Scientist: The target is a bacterial Macro domain-containing protein: MGENEIFVFGSNVNGYHGGGAARFAMNNFGAVWGNGEGLQGSSYAIPTMEGLDNMQNAVKRFYLFARAHENYKFYVTPIACGIAGYKPEEIAPMFLEIAHLDNVFLPLSFWKVLTDKMLQL

The starting binder is a nanobody: QVQLVESGGGLVQAGGSLRLSCAASGRTSIVLGIGWFRQAPGKEREFVAAIIVNKGITYYADSVKGRFTISRDNAKNTVYLQMNSLKPEDTAVYYCAALSVVRVGGKPETVDYWGQGTQVTVSS

Here is the predicted structure of the unmutated complex.
Amino acid sequence: MGENEIFVFGSNVNGYHGGGAARFAMNNFGAVWGNGEGLQGSSYAIPTMEGLDNMQNAVKRFYLFARAHENYKFYVTPIACGIAGYKPEEIAPMFLEIAHLDNVFLPLSFWKVLTDKMLQL
Amino acid sequence: QVQLVESGGGLVQAGGSLRLSCAASGRTSIVLGIGWFRQAPGKEREFVAAIIVNKGITYYADSVKGRFTISRDNAKNTVYLQMNSLKPEDTAVYYCAALSVVRVGGKPETVDYWGQGTQVTVSS
Repeated sequence: MGENEIFVFGSNVNGYHGGGAARFAMNNFGAVWGNGEGLQGSSYAIPTMEGLDNMQNAVKRFYLFARAHENYKFYVTPIACGIAGYKPEEIAPMFLEIAHLDNVFLPLSFWKVLTDKMLQL
Repeated sequence: QVQLVESGGGLVQAGGSLRLSCAASGRTSIVLGIGWFRQAPGKEREFVAAIIVNKGITYYADSVKGRFTISRDNAKNTVYLQMNSLKPEDTAVYYCAALSVVRVGGKPETVDYWGQGTQVTVSS
């Protein structure tokens, strides 16, 4: 990942980055143990372990952050689809508005869900 | 809204090539992706290829992978479908469609816009 490229990962609200994408972010992109949401190093944490309503709100906060920081490129993992156990079909709709941002890059599994009407799958 | 106009269809012999164009106009800033679909007589419309605007991510139906290429003109709101090694089974009306995002009651929703279609006929 280059300068101003941000790894976006799912976290618990307490920032206990012990596994999955959170551990990878801590080892590689400067994620901070104990910091459960927002920009940290070259990474951005979205809380995913506190239910869908809370996750939706966190994704909205990410949207506003990404829109306000056009100088960053945000590379989104399939958040909540690892340890948290959700399916892409449950999570990707939260990113519909974010998909329009030029500086946000969604994983292919989310793009498939968002474009399903066009792909007829 | 968004208007789409297809062109480039026609009659071609098996093994030949055609290039379809889909020119988008209007509120193109709301367009998330543009795709090609086709409908042969007596069959349901089927997906052919799609491209995500500004990201360049492409998708292909298995039946056309390796033969068809979808691309976008960086300077214009025009999407192309290069169809090579055409087969009689590719005979259909080809439609382009734009998947767009609008707000309905403060909530983002998808809406699709369709072109008029262009006939492709592949003779044996």

With residues numbered sequentially along each chain, how does it sit?

Colleague: It lies against the target's C-terminal helices and nearby loops. CDR1 meets target A99, H100 and W111, CDR2 reaches D102, F105, L108 and W111, and CDR3 touches L96 and forms a salt bridge with E97. Framework F37 and F47 cover target M118 and L119. All structures and binding changes here are computed from modelled interfaces, not measured.

Scientist: What does L32S+K55N do?

Colleague: Predicted binding is weaker, so the start remains the working design. In CDR1, L32 rests on target A99, H100 and W111, while CDR2's K55 lies against F105 and hydrogen-bonds to the L101 backbone. The variant has no reliable placement. Shorter polar side chains may cover this largely hydrophobic surface poorly, but neither substitution is isolated.

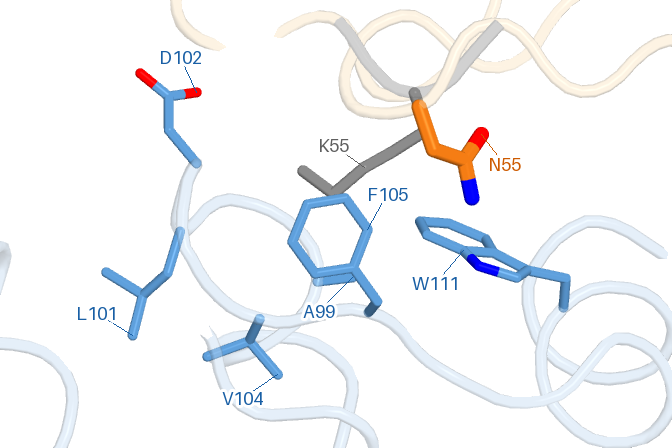
K55N laid onto the earlier pose near target L101, F105 and W111, with the old side chain gray, the new one orange and target residues blue. These views use one predicted model apiece and draw its polar contacts as dashes; the text counts only contacts that most of the models share.

Scientist: And I30R+I52V?

Colleague: The modelled interface improves, and this becomes the working design. CDR1's I30 offers only a backbone hydrogen bond to target H100, whereas arginine lies against H100, hydrogen-bonds to it and forms a salt bridge with E97. In CDR2, V52 keeps the contact with target W111. The new charge pair is a plausible cause, though the substitutions come together.

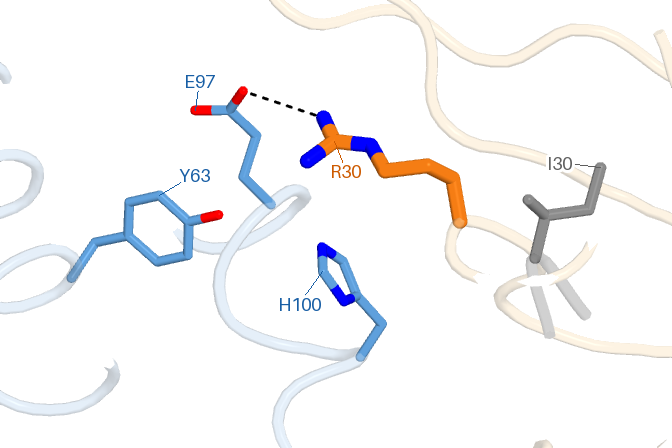
I30R beside target Y63, E97 and H100.

Scientist: What about L32Y?

Colleague: Predicted binding is essentially unchanged, and leucine stays. It now touches only target A99, while tyrosine also reaches L96 and L114 and hydrogen-bonds to the L114 backbone. However, binder R30 stops packing against H100 and binder T110 leaves L96, which may offset the gains.

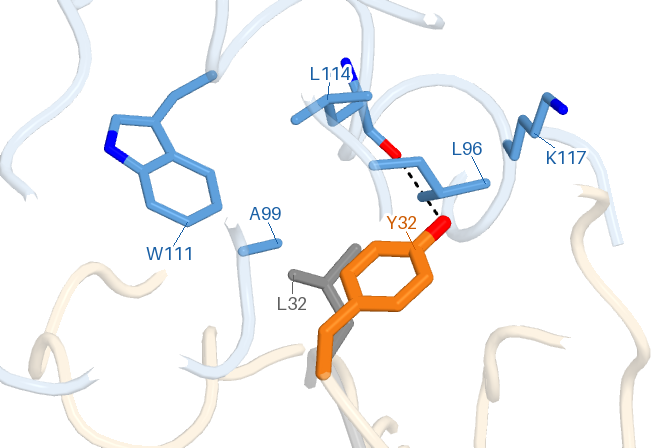
L32Y among target L96, A99 and L114.

Scientist: How does G35Q+Y59R fare?

Colleague: It is expected to reduce affinity sharply and is dropped. CDR1's G35 grazes target M118, and CDR2's Y59 contacts T115 and L119, hydrogen-bonding to T115. With no dependable pose, explanations are tentative: glutamine may crowd a tight space, or arginine may replace the ring poorly near target K112.

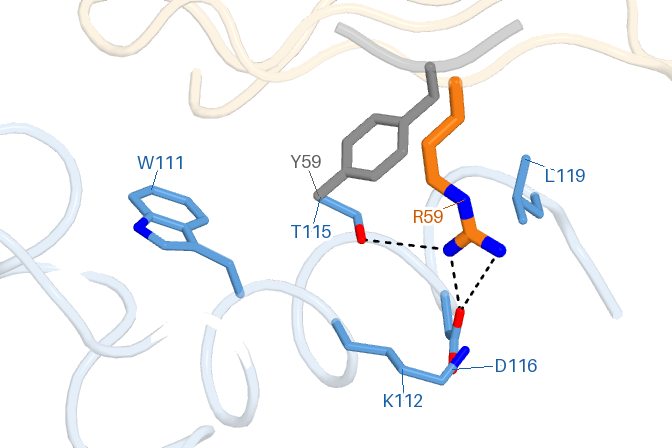
Y59R near target K112, T115 and L119.

Scientist: What happens with K55F?

Colleague: The modelled interface deteriorates, so lysine stays. It hydrogen-bonds to the backbone of target L101 and V104 and lies against F105 and W111. Phenylalanine cannot make those bonds, but the variant's placement is too uncertain to show what it does instead.

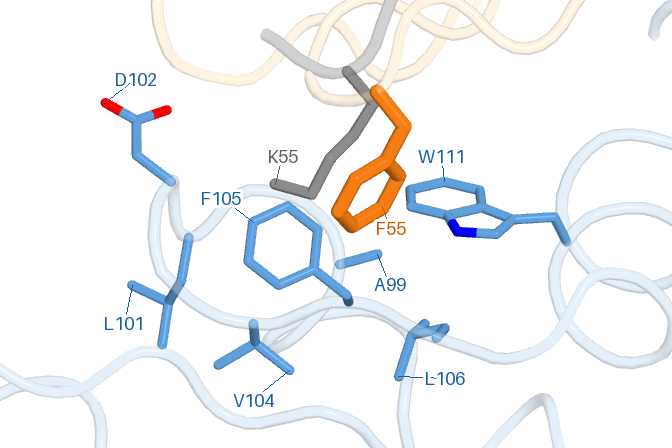
K55F near target L101, V104, F105 and W111.

Scientist: And V101R+D112W, both in CDR3?

Colleague: Predicted binding is much weaker, and neither is kept. Binder V101 contacts target L96 and E97, and binder D112 contacts L121. Arginine might seem suited to E97, and tryptophan to a leucine, yet no convincing pose emerges. Either could be too bulky.

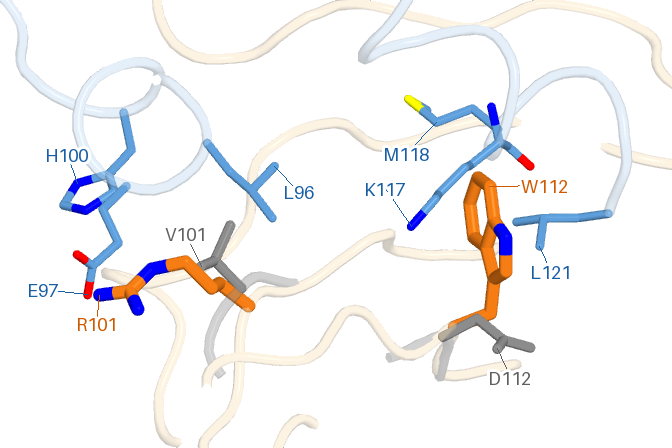
V101R+D112W laid onto the earlier pose near target L96, E97 and L121.

Scientist: What does L32Y+G33A give?

Colleague: The modelled interface improves greatly, making this the working design. Tyrosine again extends from target A99 to L96 and L114, with its backbone hydrogen bond. Binder G33 skims target M118, alanine skims both M118 and T115, and framework F37 regains contact with M118. Since L32Y alone is neutral, G33A makes the difference when tyrosine is present. Its faint contacts explain little, but alanine may stiffen CDR1 in a useful shape.

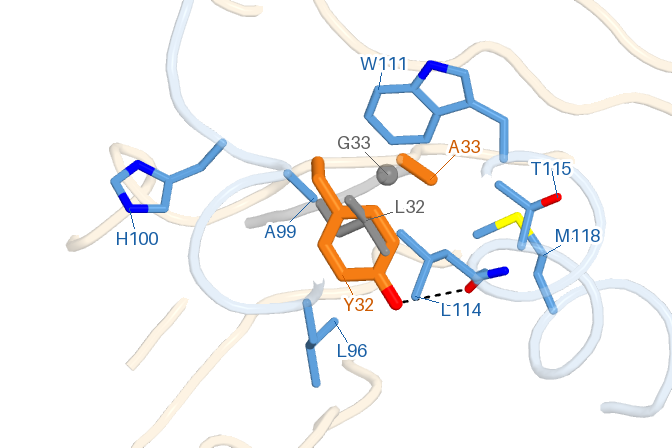
L32Y+G33A beside target L96, A99, L114, T115 and M118.

Scientist: How about R30T+A98M?

Colleague: A large drop in affinity is expected, so the working design stands. Threonine cannot reproduce R30's salt bridge with target E97, and methionine adds bulk where CDR3's A98 only brushes target M118. Either might hurt, and there is no trustworthy pose to distinguish them.

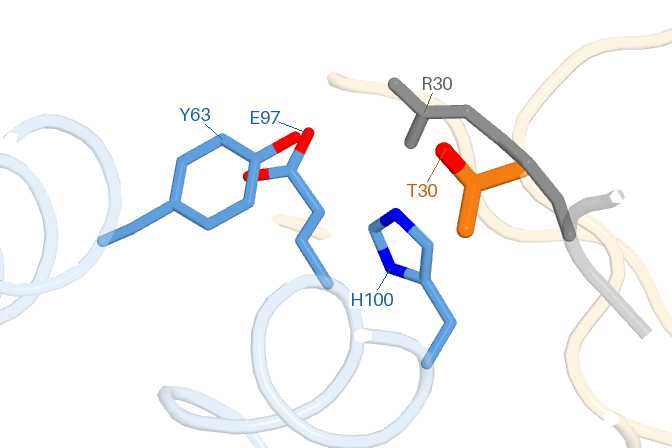
R30T near target Y63, E97 and H100.

Scientist: What does K55F do in this background?

Colleague: Predicted binding is weaker, and lysine again stays. The ring sits against target D102, F105 and W111, but lysine's bonds to the L101 and V104 backbone disappear. Binder N54 also trades its hydrogen bond with D102 for one to the H100 backbone. Here the aromatic packing apparently fails to repay those changes.

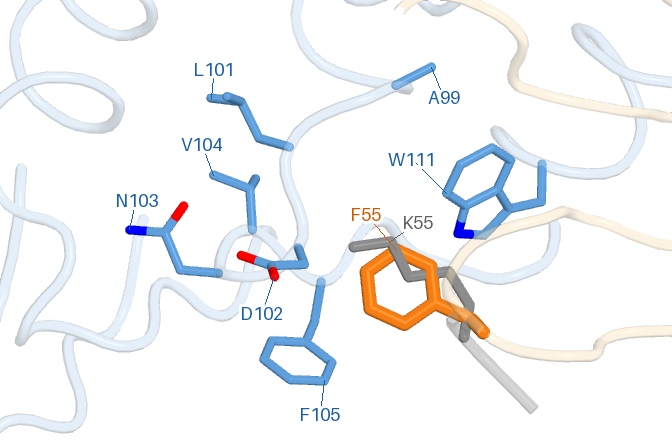
K55F beside target D102, F105 and W111.

Scientist: And V52G+Y59D in CDR2?

Colleague: The modelled interface deteriorates severely, and both are discarded. V52 rests on target W111 and Y59 on T115, whereas neither replacement holds a lasting contact. The binder shifts, and its R45, N54 and K55 lose hydrogen bonds to the target. Together, the two larger side chains probably help seat it on this helix.

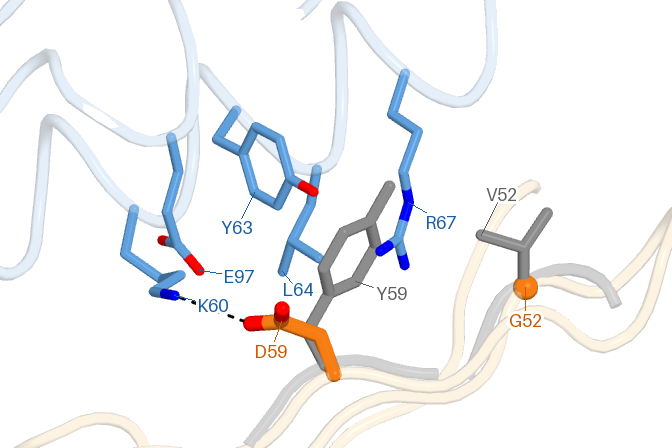
V52G+Y59D, with the old binder laid onto the new pose, near target K60, Y63, L64, R67 and E97.

Scientist: What about V101L?

Colleague: It is expected to reduce affinity, so valine stays. Leucine keeps the contact with target L96 and adds E97. Elsewhere, though, binder R30 loses its packing on H100, Y32 leaves A99, and N54 loses its bond to D102. The longer side chain may nudge the other loops out of position.

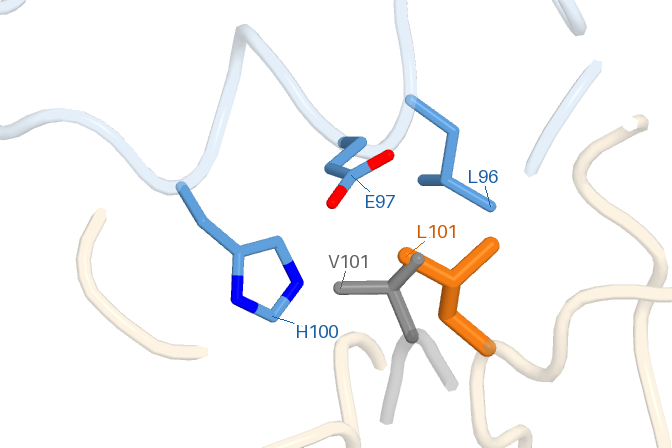
V101L beside target L96, E97 and H100.

Scientist: How does G35D+R103V turn out?

Colleague: Predicted binding is far weaker, with no settled pose, and neither carries forward. Aspartate puts a charge where binder G35 lies close to hydrophobic target M118. In CDR3, valine removes R103's proximity to the like-charged target K60, but also its salt bridge with E97. Either a buried charge or the lost bridge could be responsible.

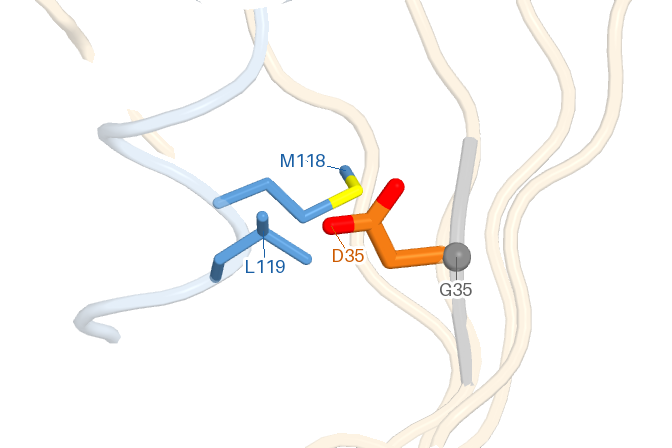
G35D laid onto the earlier pose near target M118 and L119.

Scientist: And D112G?

Colleague: This is expected to enhance affinity and joins the working design. Aspartate presses against target L121, which glycine hardly reaches. Binder F37 and R45 also lose contacts with L121, but F37 gains L119, Y59 gains K112, and L99 gains T115. Removing a charge beside a leucine, or making room, may let the binder settle better along the helix.

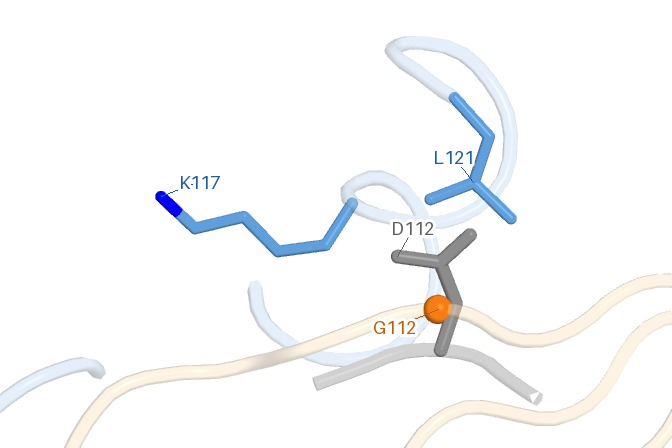
D112G near target K117 and L121.

Scientist: What comes of L99V+R103K?

Colleague: The modelled interface deteriorates markedly, so both are left out. CDR3's L99 spans target T115, K117, M118 and L121, while valine reaches only M118. Lysine keeps R103's charge but scarcely meets target E97, and binder R30 loses its salt bridge there too. Both substitutions look conservative, yet reach and shape seem to matter, though their shares cannot be separated.

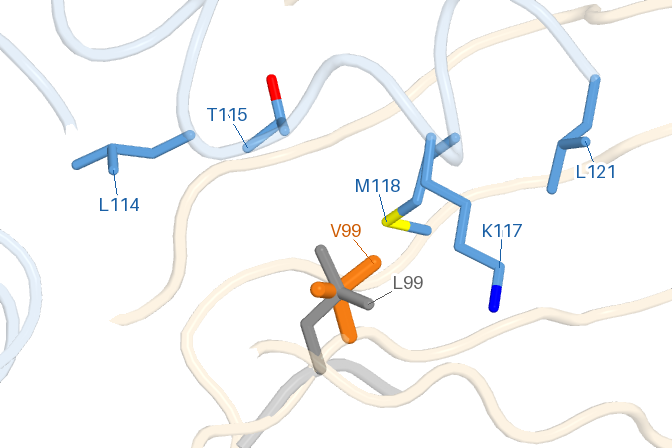
L99V near target T115, K117, M118 and L121.

Scientist: What about I34V+K55F?

Colleague: Predicted binding is stronger, and both enter the working design. CDR1's position 34 only grazes target M118 with either side chain. F55 again gives up the bond to the target L101 backbone and lies against D102, F105 and W111, while binder N54 switches its hydrogen bond to the H100 backbone. Those contacts resemble the earlier K55F variant, so they do not explain the reversal. I34V may help on its own, or it or the inherited D112G may accommodate the ring.

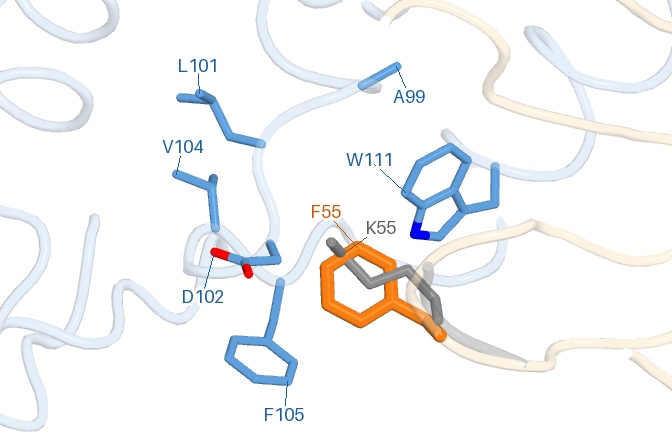
K55F beside target D102, F105 and W111.

Scientist: Which design is best overall?

Colleague: That one, with I30R+L32Y+G33A+I34V+I52V+K55F+D112G. Its predicted binding is much stronger than the start's, and its interface is modelled with confidence.

Its sequence is: QVQLVESGGGLVQAGGSLRLSCAASGRTSRVYAVGWFRQAPGKEREFVAAIVVNFGITYYADSVKGRFTISRDNAKNTVYLQMNSLKPEDTAVYYCAALSVVRVGGKPETVGYWGQGTQVTVSS

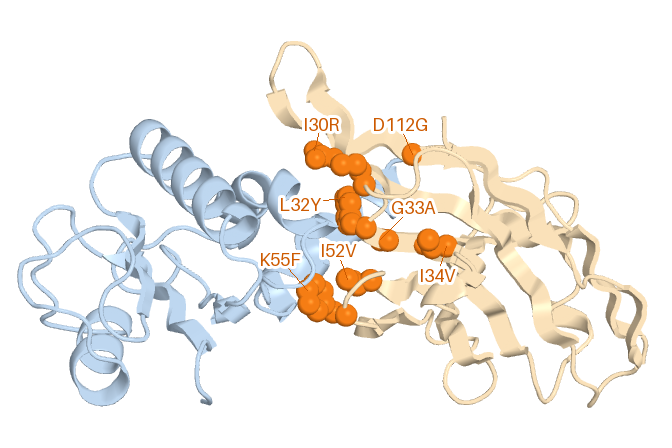
The whole final complex, with the target pale blue, the binder pale orange and side chains that differ from the start as orange spheres.

Scientist: So what does this target want from a binder?

Colleague: The predictions favor broad hydrophobic coverage with positive charge at one edge. Arginines at binder positions 30 and 103 pair with target E97. Tyrosine at 32, accompanied by alanine at 33, covers target L96, A99 and L114. Binder V52 and I57 supply aliphatic contacts to W111, and Y59 lays a ring against T115. Binder L99, F37 and F47 cover the helix end around M118 and L119. Phenylalanine at 55 suits the F105 and W111 patch, but is favored only in the design that also has V34 and G112.

The predictions also favor staying small at binder positions 101 and 112, with valine and glycine. They argue against enlarging G35 or A98, shortening L99, replacing either arginine, or stripping the side chains at 52 and 59, although those warnings all come from paired substitutions.